# Redesigning a minibinder against a DUF6266 family protein

The target is a DUF6266 family protein from an unclassified *Pedobacter*, with this sequence: MNILLSKWTIYSKALVSKGELPPAVAPSISVLPNGVEFTWQMPQDMDYRYRNNRAMLLLYFPQGVDASGVPHAVWELSGARRSDGLDFIALDTNEQGKSFEAYISFISDDRFNVSDSMWVTTE

The starting minibinder has this sequence: RSLIESLREHPDPGAAWPIFVLMDIAEEDDIPLREFFSDEEIAAIREYAERVPPDIRAEILERLAYLQSR

The two are predicted to dock like this:
Amino acid sequence: MNILLSKWTIYSKALVSKGELPPAVAPSISVLPNGVEFTWQMPQDMDYRYRNNRAMLLLYFPQGVDASGVPHAVWELSGARRSDGLDFIALDTNEQGKSFEAYISFISDDRFNVSDSMWVTTE
Amino acid sequence: RSLIESLREHPDPGAAWPIFVLMDIAEEDDIPLREFFSDEEIAAIREYAERVPPDIRAEILERLAYLQSR
Repeated sequence: MNILLSKWTIYSKALVSKGELPPAVAPSISVLPNGVEFTWQMPQDMDYRYRNNRAMLLLYFPQGVDASGVPHAVWELSGARRSDGLDFIALDTNEQGKSFEAYISFISDDRFNVSDSMWVTTE
Repeated sequence: RSLIESLREHPDPGAAWPIFVLMDIAEEDDIPLREFFSDEEIAAIREYAERVPPDIRAEILERLAYLQSR
């Protein structure tokens, strides 16, 4: 049985699904002492069915987090709901203060549909 | 936090997301895949691929082979 694919963006091939969820709208990050806060918008004209989508977060550390310098990543696969507009990923002591790139996506409650991934810059 | 723990906790297709993000980064920045994934993690990714729908499995395995050959 073939899975019907909607259009893909060049930013993500993370899931093959029967639909595409809306990507994060105006996502941003703030660095806190013990982690990274993600924020995004929930447009009032967005279909209410997407309000319960859960955030997926990833931080990529190209310079690593220890003396080895080996690239490092951390992620959360079942975070806050899209309607919350905010989530947080805790960092271990080794990860705090290190340079990173941030990515966000959303996933449906049944975990078979995702959004495109968005690269997120500091505000 | 670990990839192996994530694949255990989320045996669904959504767990492919961090794998594909890191593969995209490795391809775009020409970084060896082994800098993101240990041999044990690559084995876990192959095992996970056996449990997902065929087109997701094919994508994982094709990208793994391509990135490992570079």

Every structure and every effect on binding described here was computed from a structural model, and though likely, none has been checked by experiment.

## 1. E59K

E59K likely made the protein a much looser binder than the incumbent, which at this point was the starting design. Glu59 sits on the binder's helix 4 and had no lasting contact with the target. In the variant, Lys59 rested against the target's Leu5, and the whole binder settled in a shifted pose. The mutation swapped a negative charge for a positive one in a neighborhood that includes the target's Lys7 and Lys13, so charge repulsion may have contributed. The incumbent kept Glu59.

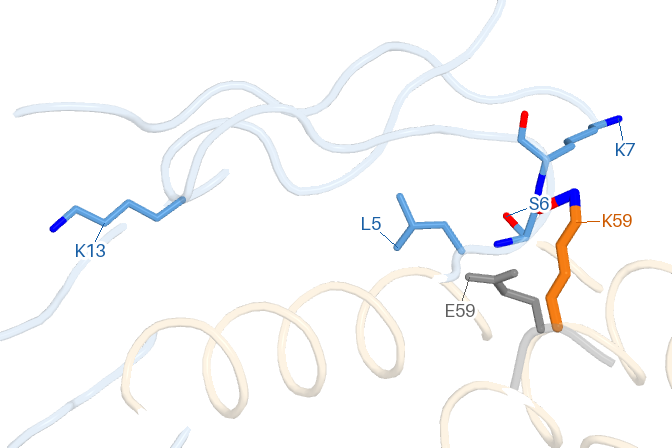
Close-up of E59K, with the old side chain in gray, the new one in orange and the target's Leu5, Ser6, Lys7 and Lys13 in blue. These views use one predicted model apiece and draw its polar contacts as dashes; the text counts only contacts that most of the models share.

## 2. D12T and A16E

Grafting D12T and A16E onto the incumbent was predicted to loosen its grip on the target severely. Asp12, in the loop before helix 2, had packed against the target's Arg111 and formed a salt bridge with it. Ala16, on helix 2, had no stable contact. The variant could not be placed reliably on the target, so there were no new contacts to read. Threonine has no charge and cannot replace that salt bridge, which probably hurt, but the share owed to A16E is unknown. Neither mutation was kept.

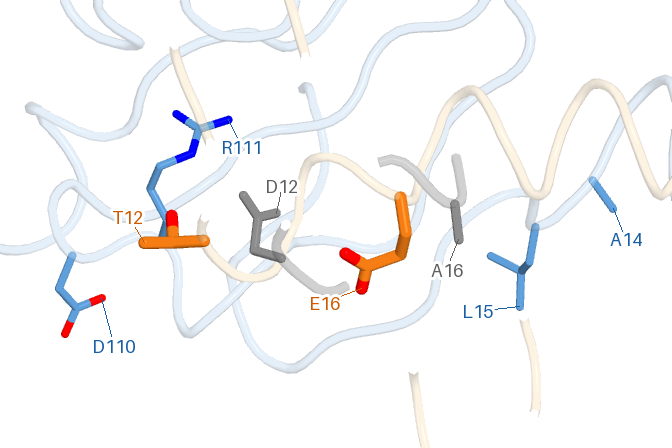
Close-up of D12T and A16E, with the target's Ala14, Leu15, Asp110 and Arg111.

## 3. S6F and F20L

For S6F with F20L, predicted binding went down sharply. Ser6, on the binder's helix 1, had both hydrogen-bonded to and packed against the target's Trp75. Phe20, on helix 2, made only marginal contact with the target's Ala14 and Leu15. Again the model gave no trustworthy placement. A phenylalanine side chain cannot hydrogen-bond as serine's does, so losing the link to Trp75 is a plausible cause, though the two mutations were not separated. The incumbent was unchanged.

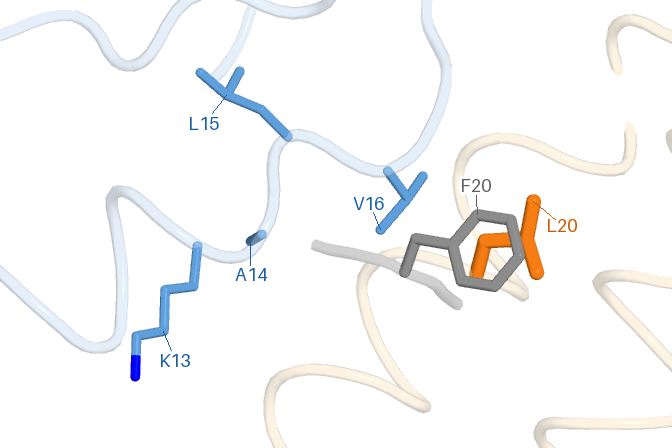
Close-up of F20L, with the target's Lys13, Ala14, Leu15 and Val16.

## 4. L3N

Carrying L3N, the binder was expected to bind about as well as the incumbent. Leu3, on helix 1, had packed against the target's Trp75. Asn3 still did, and its side chain also hydrogen-bonded to the backbone of the target's Ala73, while the pose shifted. The new hydrogen bond may have made up for the loss of a greasy side chain beside the tryptophan. With no predicted gain, the mutation was not carried forward, and Leu3 stayed.

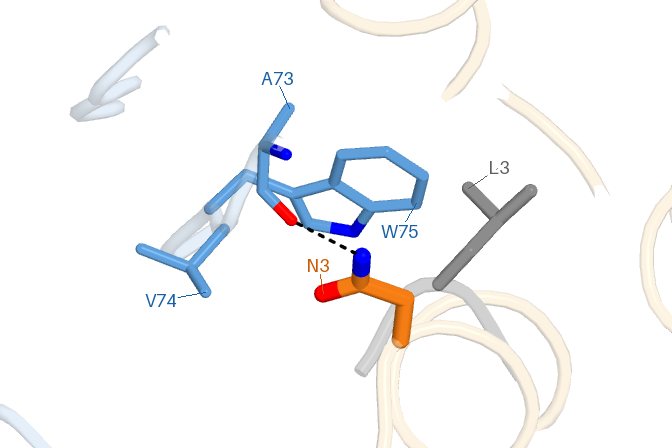
Close-up of L3N, the old binder laid onto the new pose, with the target's Ala73, Val74 and Trp75.

## 5. R1E, A16H and F20V

Together, R1E, A16H and F20V likely made a far looser binder than the incumbent. Arg1, in the loop at the binder's start, had packed against the target's Val74, and its side chain had hydrogen-bonded to the backbone of the target's Ala90. Ala16 had no firm contact, and Phe20 only grazed Ala14 and Leu15. No new contacts could be trusted. R1E reversed a charge at a position that was in use, which may have been costly, but the trial cannot assign blame among the three. All were dropped.

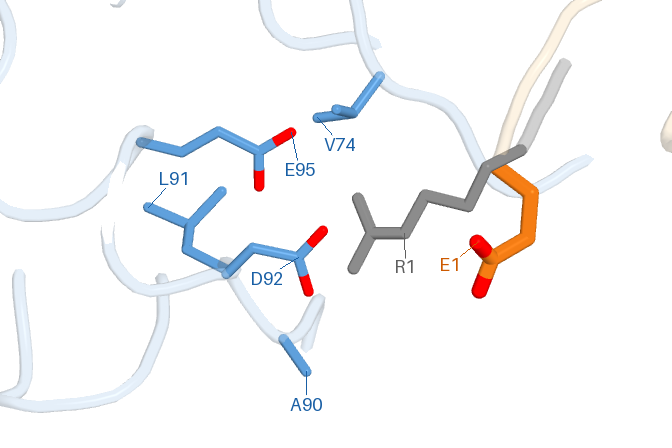
Close-up of R1E, with the target's Val74, Ala90, Leu91, Asp92 and Glu95.

## 6. P13L

Grafting P13L onto the incumbent was predicted to improve its grip on the target. Pro13, at the start of helix 2, had packed against the target's Phe112. Leu13 packed against the target's Val114 instead, and the pose shifted. Elsewhere, the binder's Trp17 exchanged its hydrogen bond to Ser117 for packing against that residue, Val21 lost Tyr103, and Leu22 lost Ala73. Leucine is a larger nonpolar side chain that suits a valine neighbor, which may explain the gain, although the contact changes alone do not make it obvious. P13L was carried forward.

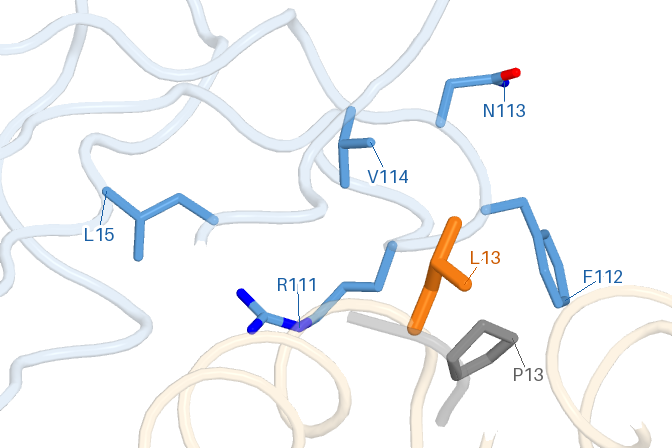
Close-up of P13L, with the target's Leu15, Arg111, Phe112, Asn113 and Val114.

## 7. S2N

For S2N, predicted binding stayed essentially where it was. Ser2, in the binder's first loop, lay at the edge of the interface, with only slight contact to the target's Trp75, and Asn2 did no more. The one addition was next door, where the binder's Arg1 now packed against Trp75. Both side chains are small and polar, so a neutral result at such a peripheral site is unsurprising. The incumbent kept Ser2.

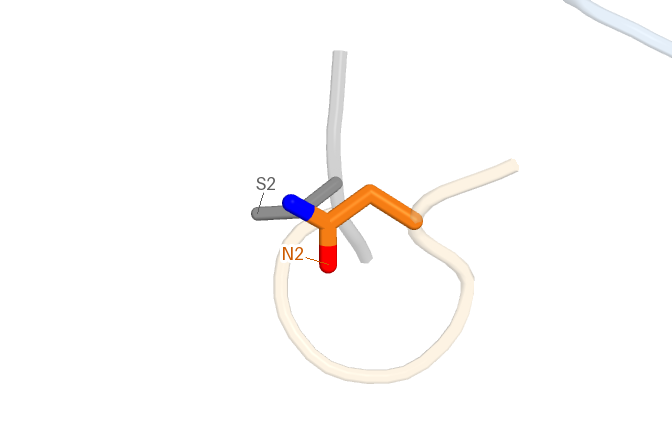
Close-up of S2N, where no target residue is close enough to be drawn.

## 8. L13Y, F20L and D29F

Carrying L13Y, F20L and D29F, the binder was expected to bind worse than the incumbent. All three positions are on helix 2. Tyr13 left the target's Val114 for Phe112, position 20 had no stable contact before or after, and Phe29 traded the target's Pro71 for Ile10 and Tyr11. The pose shifted, and some contacts were gained: Trp17 hydrogen-bonded to Ser117, Leu22 packed on Ala73, and Glu28 packed on Ile10. These contacts do not explain the decline, nor do they show which mutation caused it. None was kept.

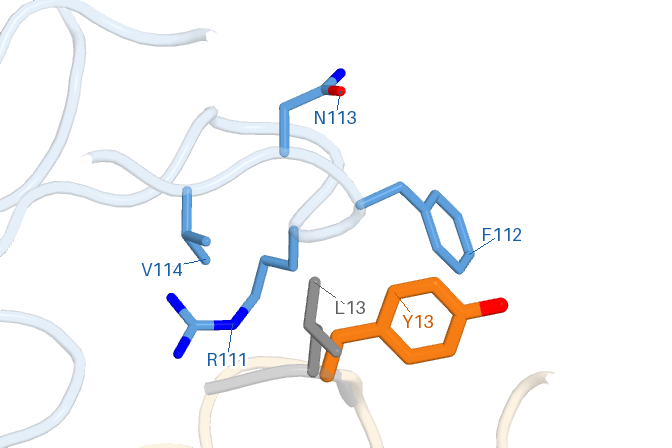
Close-up of L13Y, with the target's Arg111, Phe112, Asn113 and Val114.

## 9. D24N and E28N

Together, D24N and E28N likely made a tighter binder than the incumbent. Both positions are on helix 2, and neither had a lasting contact with the target before or after the change. The only recorded gain was at the binder's Trp17, which added packing against the target's Val16. The mutations removed two negative charges while keeping polar side chains, but the contacts do not say why that should help, or whether both were needed. The pair was carried forward.

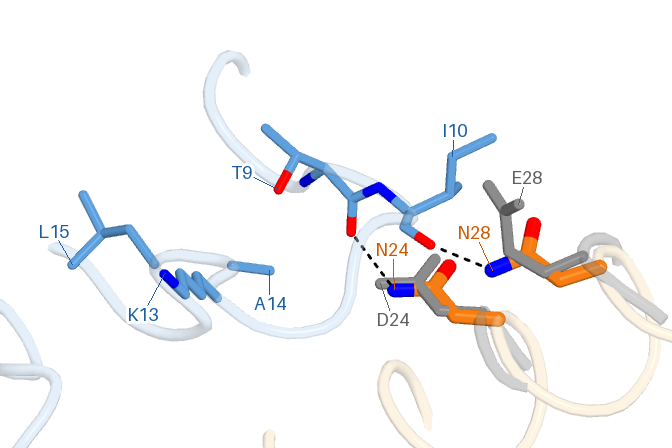
Close-up of D24N and E28N, with the target's Thr9, Ile10, Lys13, Ala14 and Leu15.

## 10. G14E and P18Y

Grafting G14E and P18Y onto the incumbent was predicted to loosen its grip on the target drastically. Gly14, near the start of helix 2, lightly touched the target's Met56, Leu77 and Ile107. Pro18, one turn along, packed against Trp75 and Leu77. The variant had no dependable pose. Glutamate brings charge and bulk to a spot bordered by nonpolar side chains, a likely problem, but P18Y changed at the same time and its effect cannot be isolated. The incumbent stood.

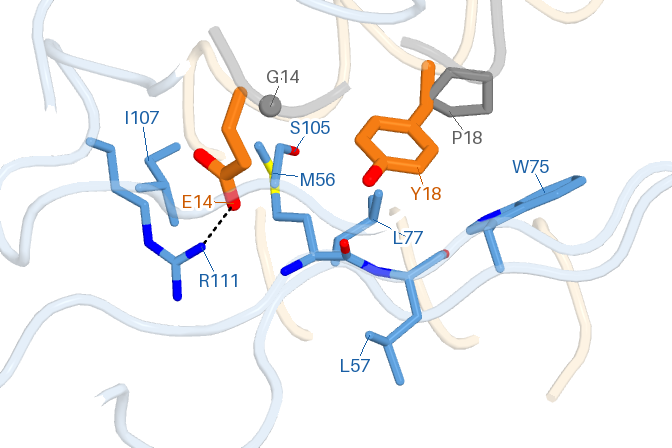
Close-up of P18Y and G14E, with the target's Met56, Leu57, Trp75, Leu77, Ser105, Ile107 and Arg111.

## 11. R1F

For R1F, predicted binding fell steeply. In the incumbent, Arg1 made only light contact with the target's Trp75 and Ala90. Phe1 kept a light touch on Trp75 alone, and the pose shifted. So small a change in contacts does not account for so large a drop. One possibility is charge: phenylalanine lacks arginine's positive charge, and the target's Asp92 and Glu95 are nearby. Arg1 was retained.

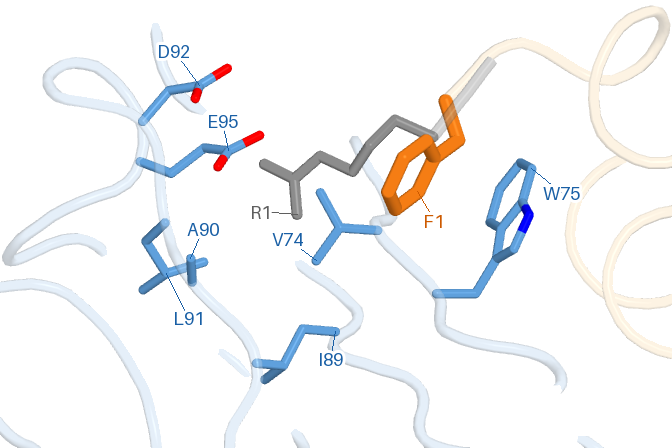
Close-up of R1F, with the target's Val74, Trp75, Ile89, Ala90, Leu91, Asp92 and Glu95.

## 12. P18V

Carrying P18V, the binder was expected to bind worse than the incumbent. Val18 packed against the same two target residues as Pro18 had, Trp75 and Leu77, so the local contacts looked intact. The pose shifted, however. His10 gained a hydrogen bond to the target's Arg111, and Leu13 gained a backbone-to-backbone one, but Trp17 lost Val16, Tyr103 and Ile104, gaining only Leu77. That lost nonpolar packing around Trp17 probably outweighed the gains. Pro18 stayed.

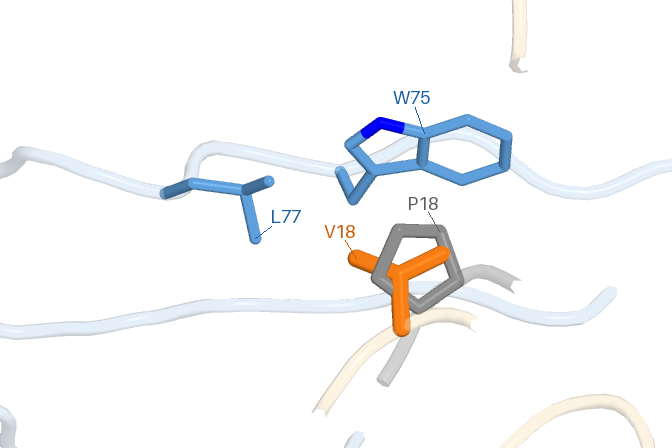
Close-up of P18V, with the target's Trp75 and Leu77.

## 13. L13Y and D29N

Together, L13Y and D29N likely made a looser binder than the incumbent. Tyr13 again moved from the target's Val114 to Phe112. Asn29 kept the packing against Pro71 that Asp29 had, and the binder's Ile25 picked up His72. With contact at position 29 preserved, the loss of the leucine–valine packing is the likelier culprit, but D29N also removed a charge and cannot be cleared. Neither mutation was adopted.

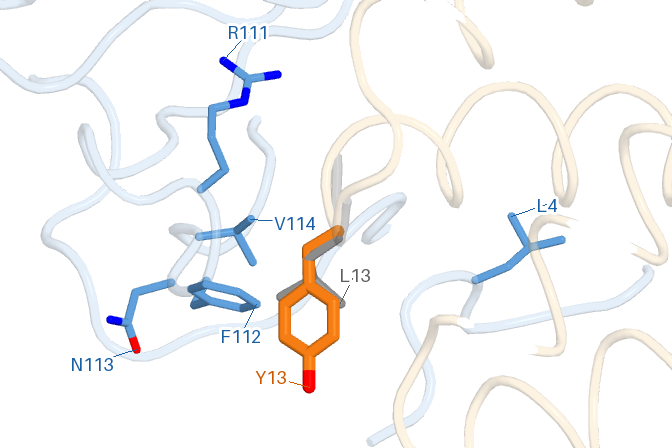
Close-up of L13Y, with the target's Leu4, Arg111, Phe112, Asn113 and Val114.

## 14. L3M, W17F and E35A

Grafting L3M, W17F and E35A onto the incumbent was predicted to improve its grip on the target. Met3 kept the packing on Trp75. Phe17 kept Trp17's contacts with Met56, Leu57, Leu58, Tyr103, Ile104, Ser105 and Ser117, giving up only Val16. Ala35, in a loop, just brushed Val70 and Pro71. As the pose shifted, Val21 gained Tyr103, and Leu22 gained Leu58 and Ala73, while Ile25 and Asp29 lost Pro71. Phenylalanine is smaller than tryptophan but still aromatic, which may be why position 17 tolerated the change. All three mutations were carried forward, with no way to divide the credit.

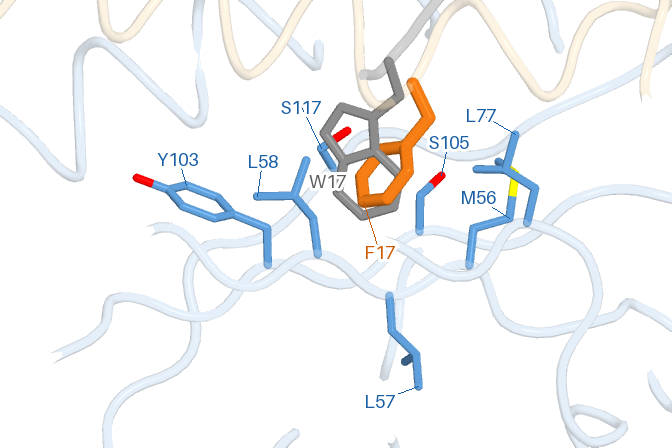
Close-up of W17F, with the target's Met56, Leu57, Leu58, Leu77, Tyr103, Ser105 and Ser117.

## 15. F17A, I25T and E27D

For F17A, I25T and E27D, predicted binding dropped heavily. Phe17 had been packing against seven target residues, and Ile25, further along helix 2, against Tyr60 and Tyr103. Glu27 had no stable contact. The variant had no reliable pose. Alanine is far too small to fill phenylalanine's place, and threonine is more polar than isoleucine, so both changes probably weakened the nonpolar core, in unknown proportion. The incumbent was unchanged.

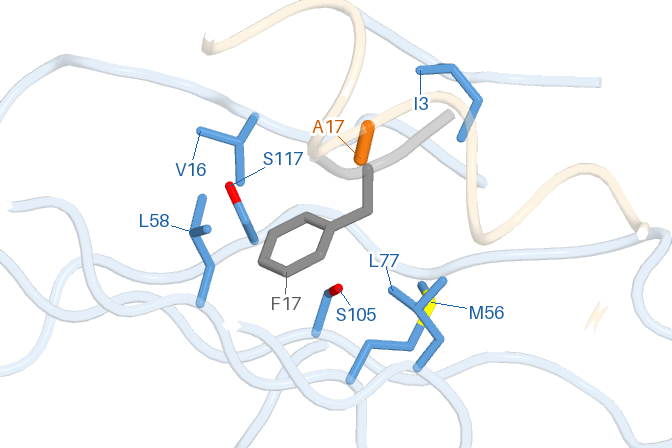
Close-up of F17A, with the target's Ile3, Val16, Met56, Leu58, Leu77, Ser105 and Ser117.

## 16. F17V and L22Q

Carrying F17V and L22Q, the binder was expected to bind far worse than the incumbent. Val17 kept none of Phe17's contacts and touched only the target's Leu77. Gln22 held on to Trp75 but lost Leu58 and Ala73. In the shifted pose, His10 lost Arg111, and both Val21 and Ile25 lost Tyr103, though Ile25 gained Pro71 and His72. A smaller side chain at 17 and a polar one at 22 both suit a greasy surface poorly, which fits the result without separating the two. Both were discarded.

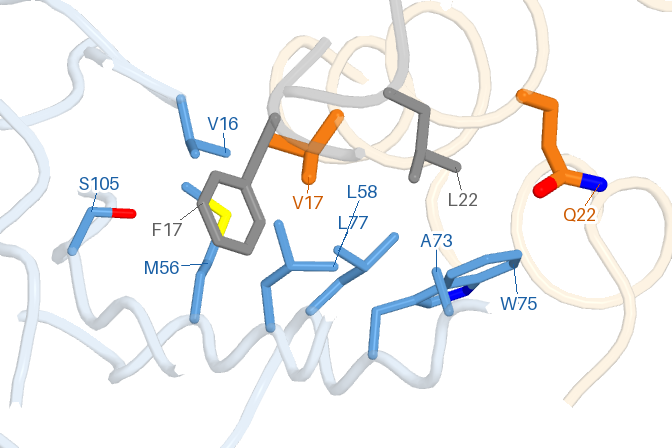
Close-up of F17V and L22Q, with the target's Val16, Met56, Leu58, Ala73, Trp75, Leu77 and Ser105.

## 17. S6T, H10Y and R63K

Together, S6T, H10Y and R63K likely made a tighter binder than the incumbent. Thr6 kept the hydrogen bond to the target's Trp75 and added packing against it. Tyr10, in the loop after helix 1, kept Leu77 and Arg111 and added Ser78. Lys63, on helix 4, had no lasting contact, as with Arg63 before it. Arg1 lost Val74 and Leu22 lost Leu58. Threonine's extra methyl group and tyrosine's larger ring offer more surface for packing, a plausible source of the gain. All three were carried forward.

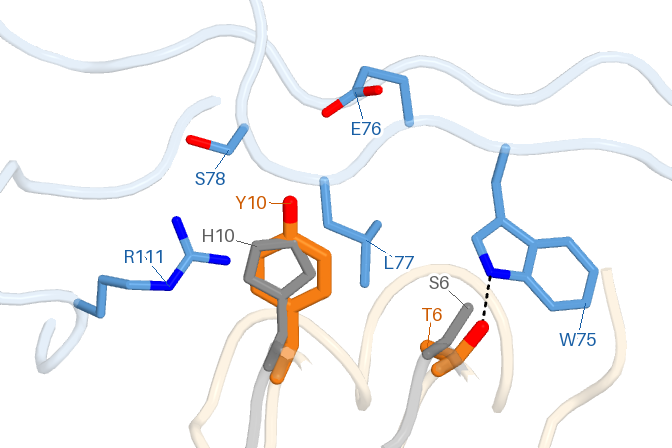
Close-up of H10Y and S6T, with the target's Trp75, Glu76, Leu77, Ser78 and Arg111.

## The overall best

The last variant was the best of the run, and it was predicted to bind far better than the starting design. It combines P13L, D24N, E28N, L3M, W17F, E35A, S6T, H10Y and R63K: RSMIETLREYPDLGAAFPIFVLMNIAENDDIPLRAFFSDEEIAAIREYAERVPPDIRAEILEKLAYLQSR

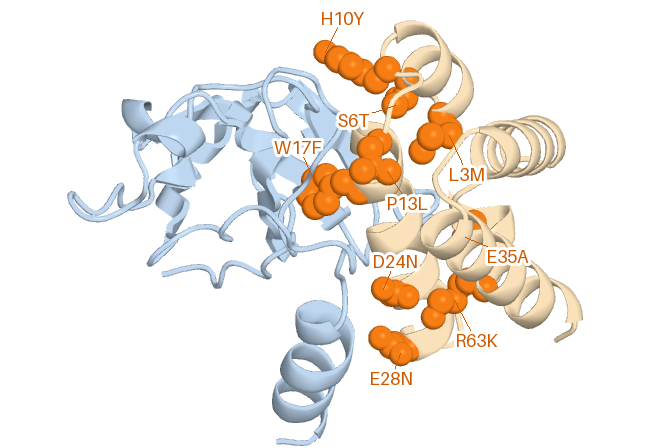
The whole final complex, with the target in pale blue, the binder in pale orange and the side chains that differ from the start as orange spheres.

## What this target wants from a binder

The predictions favor a nonpolar helix 2 with a large aromatic side chain at position 17, set among the target's Met56, Leu57, Leu58, Tyr103 and Ile104. Tryptophan and phenylalanine both served there, while alanine and valine appeared only in variants that fell far behind. Leucine at 22 and isoleucine at 25 extend this surface, and the polar replacements also came with large losses, though never alone.

Position 13 favors leucine. It beat proline in a direct test, and tyrosine appeared in two weaker variants, each time with other changes. Proline at 18 beat valine directly, even though valine touched the same residues.

Around the target's Trp75, the predictions favor a small side chain at position 6 that can both hydrogen-bond and pack, such as threonine. Position 3 is more forgiving. Arginine is preferred at position 1, where phenylalanine alone was costly. Asp12 is worth keeping for its salt bridge with Arg111, though its replacement was tested only alongside A16E. Asn24 and Asn28 ended up with side chains hydrogen-bonded to the backbone of the target's Lys13 and Ile10, a reasonable argument for keeping them.

What to avoid, on these predictions, is shrinking position 17, putting polar groups into the nonpolar surface, or placing a positive charge at position 59. Contacts alone are an imperfect guide: some variants gained them and were still predicted to bind worse.